# Fitting a nanobody to a bacterial DUF4258 protein

Burying a hydrophobic surface is difficult when charged groups lie beside it, because any charge stripped of water needs a new partner. The site studied here, on a bacterial DUF4258 domain-containing protein, posed this problem: its leucines, isoleucines and proline lay among lysines and acidic residues. All structures and binding effects described below were inferred by computation, not measured.

Target sequence: MAKKKEYFLTEHAKEEAIRRGIPLKLIDEVIQSPEQIVSTYSNRKIYQSRIEFDDKLYLVRIIVEETSPLTVITVYRTSNIKKYWSDEA

Starting nanobody: QVQLQESGGGLVQAGGSLRLSCAASGSIVSDLEVGWYRQAPGKQRELVAVIFGGSTHYADSVKGRFTISRDNAKNTVYLQMDSLRPEDTAVYYCNAIDFGSGLAEYWGQGTQVTVSS

Folding the sequences together gives this model.
């Protein structure tokens, strides 16, 4: 059986998903199978994947605290993929 | 409580078209994130298309052939499926998420689409 990550969206994250038009279905896909997980200087991680909306490619970025269950702090999407795409270390 | 009723499935020849309908009751469809999933026998359920606010997203396998749309007057979301292929054969499910009700999730019963060669 595939192990499903449990997570919780803060009220702020819900508001940002609505405002930016990022469906929960896609947030879930990124949480469950991120193309990249980028560490920050804090205890937060960024789960991110390239996703097409309206025939244009974006990077969906999900800021997460790795609590149990995971806490989604905020979400956004950006067309500036090069800026945030992690090259191999 | 939101209820979803799918319709429009059936048997169609390859190259044909079908339009699936997902009629919502209990909430205004424009306030919902609505998507279509499909599941073929022995395969994992996969996202086909989603509409939320002013944005749409399609799986690569259906891009250019399927169109998701919303008719607010009829409180219904549609999936127009053109240029159908045998590999599109599956049970199609409508799914809705209501951000206003704490991310409550609702599923339709599913409608069978069968594409013969």
């Amino acid at each position: 059986m595939a192990k499903k990550k449990e997570y919780f969206l803060t009220e702020h994250a819900k508001e940002e998903a609505i405002r930016r038009g990022i469906p929960l279905k896609l947030i879930d896909e990124v949480i469950q199978s991120p193309e990249q997980i980028v560490s920050t200087y804090s205890n937060r991680k960024i789960y991110q994947s390239r996703i097409e909306f309206d025939d244009k490619l974006y990077l969906v970025r999900i800021i997460v605290e790795e609590t149990s269950p995971l806490t989604v702090i905020t979400v956004y999407r950006t067309s500036n993929i090069k800026k945030y795409w992690s090259d191999e270390a | 409580q939101v209820q979803l009723q799918e319709s429009g499935g059936g048997l169609v020849q390859a190259g044909g078209s079908l339009r699936l309908s997902c009629a919502a009751s209990g909430s205004i469809v424009s306030d919902l994130e609505v998507g279509w999933y499909r599941q073929a026998p022995g395969k994992q359920r996969e996202l086909v298309a989603v509409i939320f606010g002013g944005s749409t997203h399609y799986a690569d396998s259906v891009k250019g052939r399927f169109t998701i749309s919303r008719d607010n007057a009829k409180n219904t979301v549609y999936l127009q499926m053109d240029s159908l292929r045998p590999e599109d054969t599956a049970v199609y499910y409508c799914n809705a998420i209501d951000f206003g009700s704490g991310l409550a999730e609702y599923w339709g019963q599913g409608t069978q689409v069968t594409v013969s060669s």

Residues were numbered sequentially along each chain, without an antibody numbering scheme. In each round, a script made swaps in the nanobody, and the variant was compared with the working design, the best found so far.

## Round 1

Changing glutamate 33 to leucine, serine 55 to threonine and phenylalanine 99 to leucine made the modelled interface deteriorate sharply. No reliable pose emerged. In CDR1, Glu33 had hydrogen-bonded to the backbone of target Leu24 and Lys25 and formed a salt bridge with that lysine, neither of which a leucine side chain can do. The other swaps altered a hydrogen bond partner of target Arg77 and a hydrophobic contact.

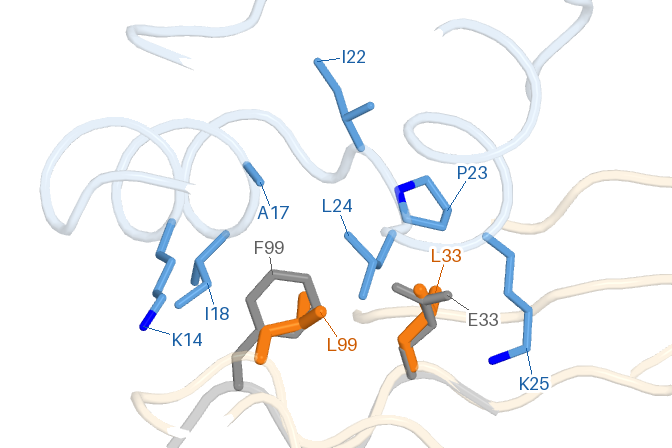
Glutamate 33 to leucine and phenylalanine 99 to leucine, overlaid on the earlier pose near target Ile18, Leu24 and Lys25, with old side chains gray, new ones orange and target residues blue. Each close-up shows one of several predicted models, with close polar atoms joined by dashes; only those that persist from model to model count as bonds in the text.

## Round 2

With threonine 56 to lysine and alanine 96 to isoleucine, the nanobody was predicted to bind worse. Its placement became uncertain. Thr56 in CDR2 had hydrogen-bonded to target Asp54 through both backbone and side chain, whereas Ala96 had no steady contact. Although lysine complements aspartate in charge, it may have been unable to reproduce that close geometry.

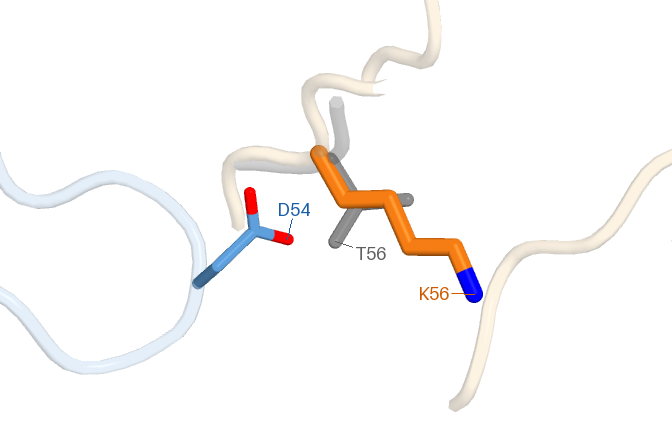
Threonine 56 to lysine beside target Asp54.

## Round 3

Glycine 35 to threonine, asparagine 95 to serine and phenylalanine 99 to asparagine together came out behind in the prediction. Gly35 had grazed target Lys25, and Asn95 had hydrogen-bonded to it. Phe99 in CDR3 had covered target Ala17, Ile18 and Leu24, a patch presumably ill suited to a small amide. The variant had no dependable pose.

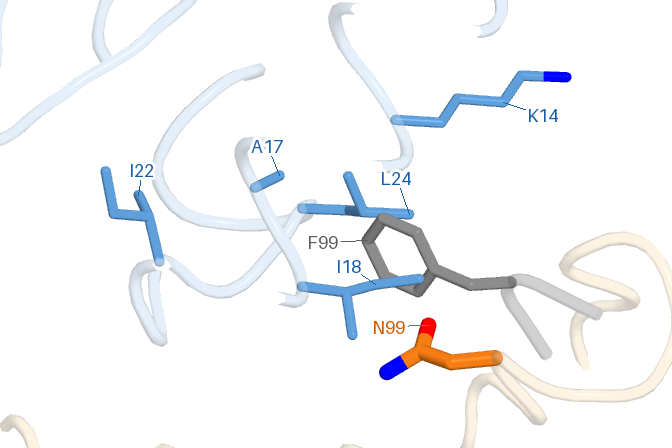
Phenylalanine 99 to asparagine near target Ala17, Ile18 and Leu24.

## Round 4

The modelled interface deteriorated greatly with glutamate 33 to tyrosine, phenylalanine 99 to arginine and leucine 103 to aspartate. Leu103 in CDR3 had rested against target Lys14 and Leu24. Replacing two hydrophobic side chains with charges, while removing Glu33's carboxylate, could explain why no settled arrangement was found.

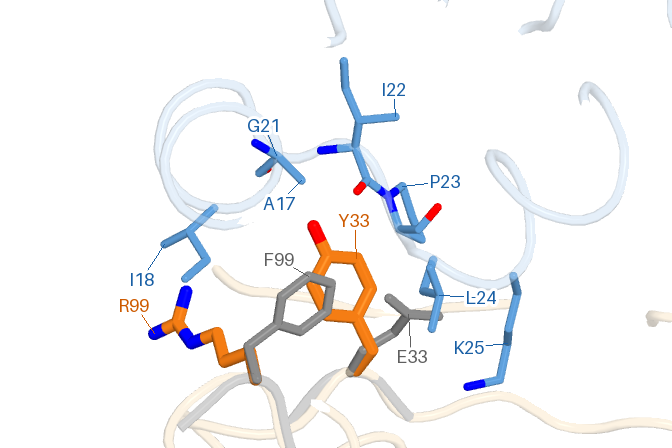
Glutamate 33 to tyrosine and phenylalanine 99 to arginine, overlaid on the earlier pose near target Ile18, Leu24 and Lys25.

## Round 5

A variant carrying glutamate 33 to glycine, phenylalanine 52 to tyrosine and phenylalanine 99 to leucine was predicted to bind much worse. Phe52 in CDR2 had lain across target Ile18, Gly21, Ile22 and Pro23. Without a trustworthy pose, the effect of its added hydroxyl could not be separated from the loss of Glu33 and Phe99.

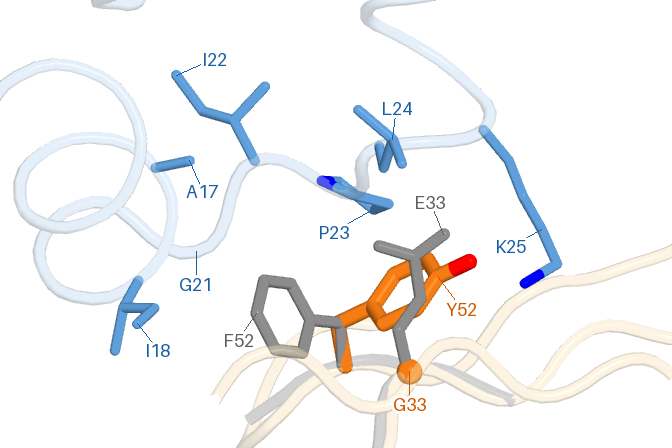
Phenylalanine 52 to tyrosine and glutamate 33 to glycine, overlaid on the earlier pose along target Gly21 to Lys25.

## Round 6

Phenylalanine 52 to threonine, alanine 96 to valine and isoleucine 97 to leucine left the nanobody far behind in the prediction. Its position was unresolved. Threonine may have been too short and polar for the surface around target Pro23, although the CDR3 swaps could also have disturbed Ile97's contact with target Leu24.

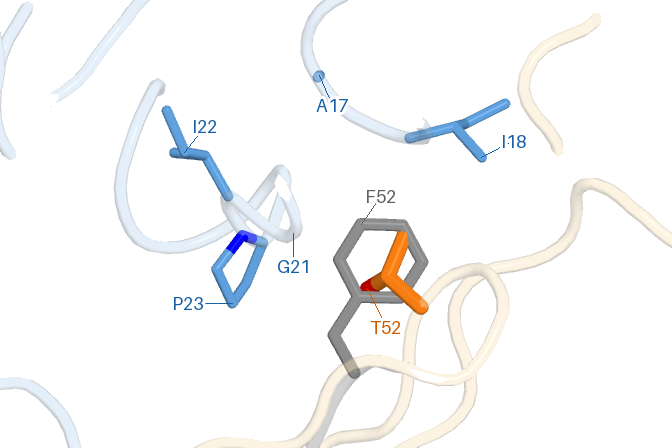
Phenylalanine 52 to threonine near target Ile18, Gly21 and Pro23.

## Round 7

Predicted binding was much worse after glutamate 33 to threonine and valine 50 to isoleucine. Val50 in CDR2 had nestled against target Pro23 and Lys25, both also touched by Glu33. Threonine probably lacked glutamate's reach, and isoleucine may have crowded the space, but the pose was too uncertain to tell.

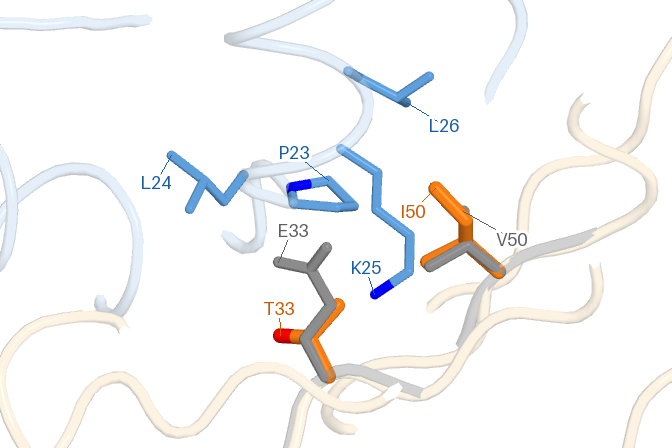
Glutamate 33 to threonine and valine 50 to isoleucine, overlaid on the earlier pose near target Pro23 and Lys25.

## Round 8

Phenylalanine 52 to leucine and serine 101 to asparagine improved the modelled interface greatly. Leu52 gave up target Ile18 but kept target Gly21, Ile22 and Pro23, while position 101 still had no steady contact. Elsewhere, nanobody Ser55, His57 and Ile97 gained contacts with target Gly21, Phe53 and Lys25, respectively. The smaller hydrophobic side chain may have let the surfaces settle closer, though its effect was not isolated. This variant became the working design.

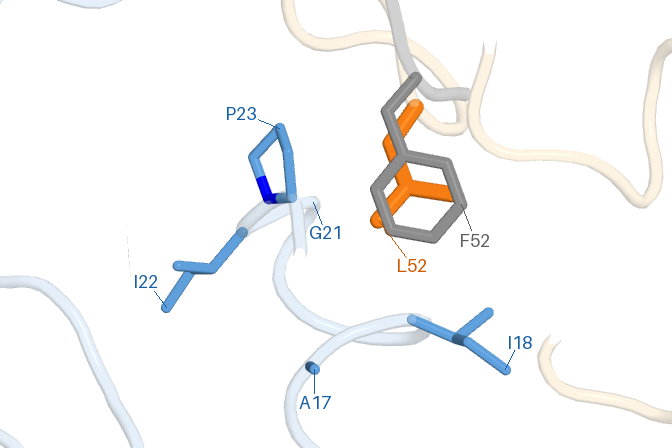
Phenylalanine 52 to leucine beside target Gly21, Ile22 and Pro23.

## Round 9

With glycine 53 to serine and glycine 54 to arginine, the nanobody was predicted to bind better. Position 53, previously without a steady contact, now hydrogen-bonded to the backbone of target Ile18, a plausible source of the gain. Nanobody Arg54 only brushed target Asp54, as the glycine had. Both CDR2 swaps were carried forward.

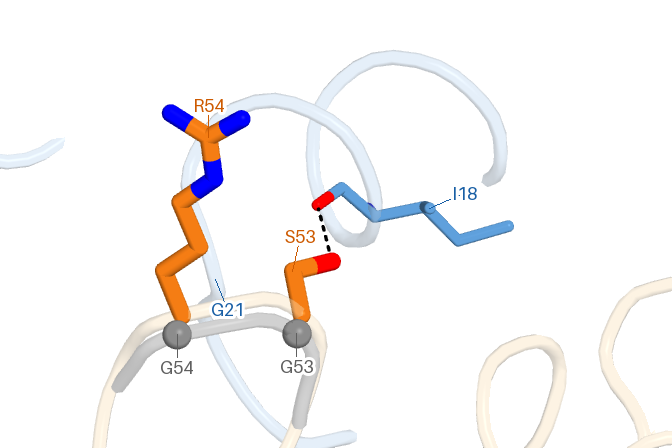
Glycine 53 to serine and glycine 54 to arginine, with target Ile18 and Gly21.

## Round 10

Changing isoleucine 97 to serine and leucine 103 to valine put the variant far behind in the prediction. Both original side chains had leaned on target Leu24, with Ile97 also touching target Lys25 and Leu103 touching target Lys14. Shortening them probably removed hydrophobic cover, and no convincing pose remained.

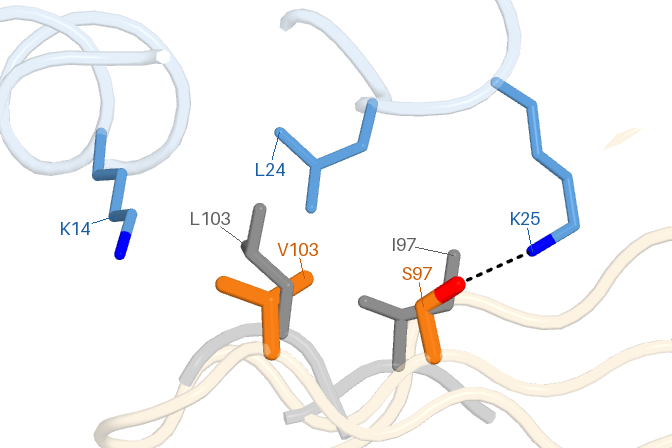
Isoleucine 97 to serine and leucine 103 to valine near target Lys14, Leu24 and Lys25.

## Round 11

Isoleucine 28 to serine, aspartate 31 to isoleucine and glycine 102 to lysine came out ahead in the prediction. Ile31 in CDR1 reached target Ile18, where the aspartate had made no steady contact, and this hydrophobic pairing may have helped. Position 28 still had no steady partner, and position 102 still only skimmed target Lys14. All three swaps entered the working design.

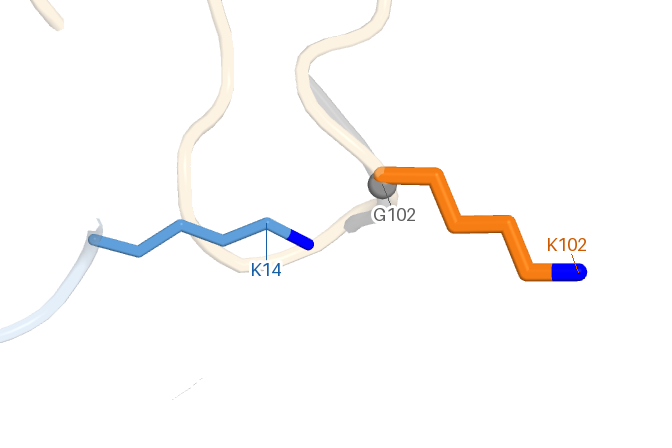
Glycine 102 to lysine beside target Lys14.

## Round 12

Valine 50 to glycine with leucine 103 to tryptophan caused a large deterioration in the modelled interface. The complex could not be modelled with confidence. Glycine removed the side chain touching target Pro23, while tryptophan may have been too bulky beside target Lys14 and Leu24.

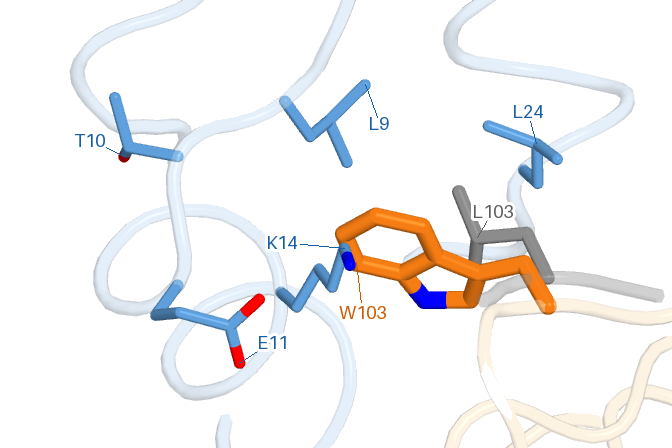
Leucine 103 to tryptophan, overlaid on the earlier pose near target Glu11, Lys14 and Leu24.

## Round 13

Leucine 103 to tryptophan, now paired with glutamate 105 to arginine, was predicted to bind much worse. In the working design, Glu105 of CDR3 formed a salt bridge with target Lys25, and arginine would be expected to repel that lysine. No firm pose emerged, and either swap could have been responsible.

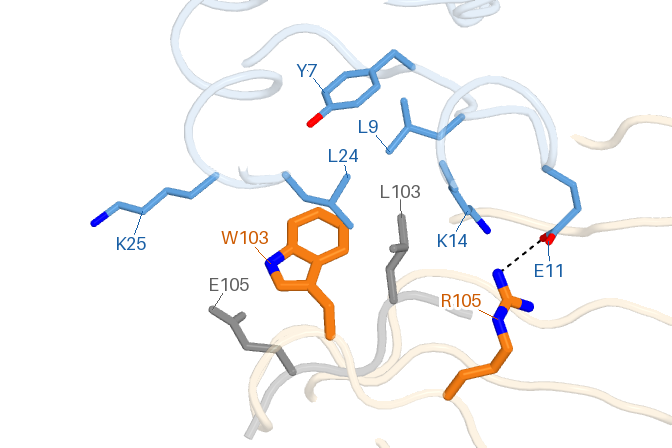
Leucine 103 to tryptophan and glutamate 105 to arginine near target Lys14, Leu24 and Lys25.

## Round 14

Returning leucine 52 to phenylalanine and changing serine 55 to isoleucine left the variant far behind in the prediction. Here the pose held, and Phe52 regained target Ile18. Ile55 lay against target Phe53 and Arg77, but lost serine's hydrogen bond to that arginine and its contact with target Gly21. The missing bond, the restored ring or both may have outweighed the new packing.

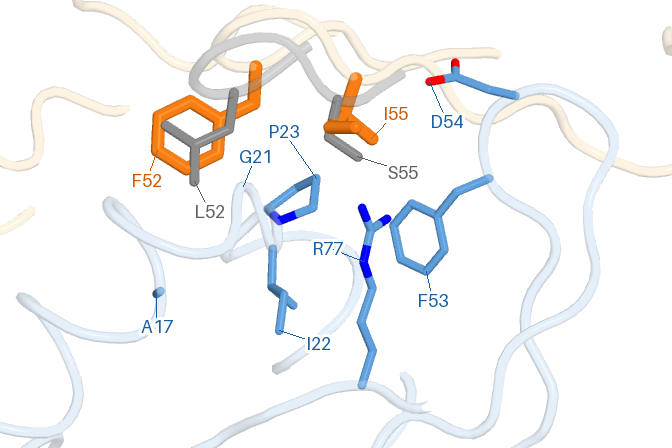
Leucine 52 to phenylalanine and serine 55 to isoleucine near target Gly21, Pro23, Phe53 and Arg77.

## Round 15

The modelled interface deteriorated steeply with glutamate 33 to leucine and threonine 56 to glutamate. By this stage Glu33 had no salt bridge, but still hydrogen-bonded to the backbone of target Leu24 and Lys25. Losing those bonds and placing an acid beside target Asp54 could each explain the lack of a credible pose.

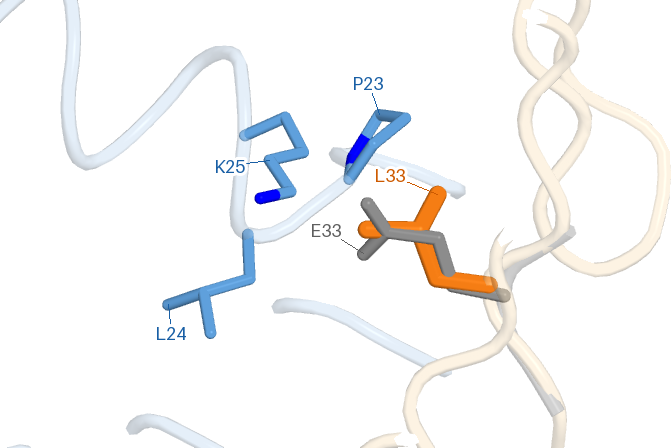
Glutamate 33 to leucine, overlaid on the earlier pose near target Pro23, Leu24 and Lys25.

## Round 16

After valine 50 to aspartate and asparagine 95 to tryptophan, the nanobody was predicted to bind far worse. Its placement was again doubtful. Aspartate brought a charge to the nonpolar contact with target Pro23, and tryptophan may have crowded target Lys25, which Asn95 had by then touched only lightly.

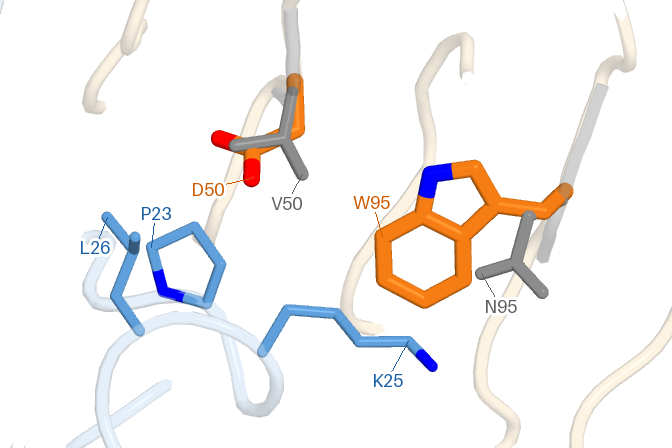
Valine 50 to aspartate and asparagine 95 to tryptophan, overlaid on the earlier pose near target Pro23, Lys25 and Leu26.

## What the target wants from a binder

The best design combined the swaps of rounds 8, 9 and 11. It had a confidently modelled interface and was predicted to bind far better than the starting nanobody.

Final nanobody: QVQLQESGGGLVQAGGSLRLSCAASGSSVSILEVGWYRQAPGKQRELVAVILSRSTHYADSVKGRFTISRDNAKNTVYLQMDSLRPEDTAVYYCNAIDFGNKLAEYWGQGTQVTVSS

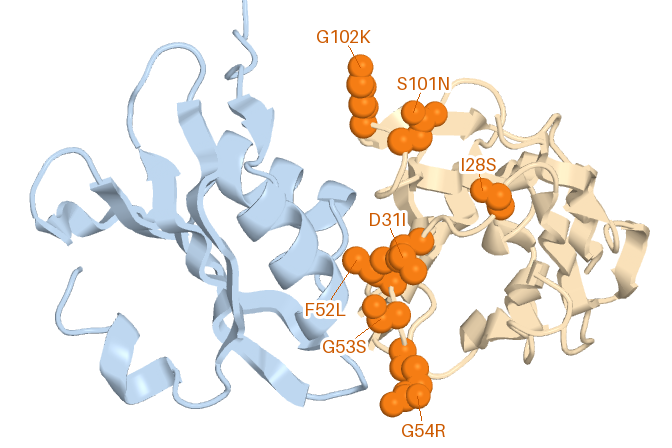
The final complex, with the target pale blue, the nanobody pale orange and side chains differing from the start as orange spheres.

The predictions favored hydrophobic cover of the right size: nanobody Val50 and Leu52 at target Pro23, Ile31 and Phe99 at target Ile18, and Ile97 and Leu103 at target Leu24.

They also favored precisely placed polar groups. Nanobody Glu33 bonded to the backbone of target Leu24 and Lys25, Ser53 to that of target Ile18, Ser55 to target Arg77, and Thr56 to target Asp54. Nanobody Glu105 and framework Lys63 supplied opposite charges for target Lys25 and Glu52, respectively.

Because swaps always came in combination, individual contributions remained inferences. Taken together, the predictions argued against replacing Glu33, Thr56 or Phe99, putting charges on the hydrophobic contacts, shrinking Ile97, resizing Val50 or Leu103, or facing target Lys25 or Asp54 with a like charge.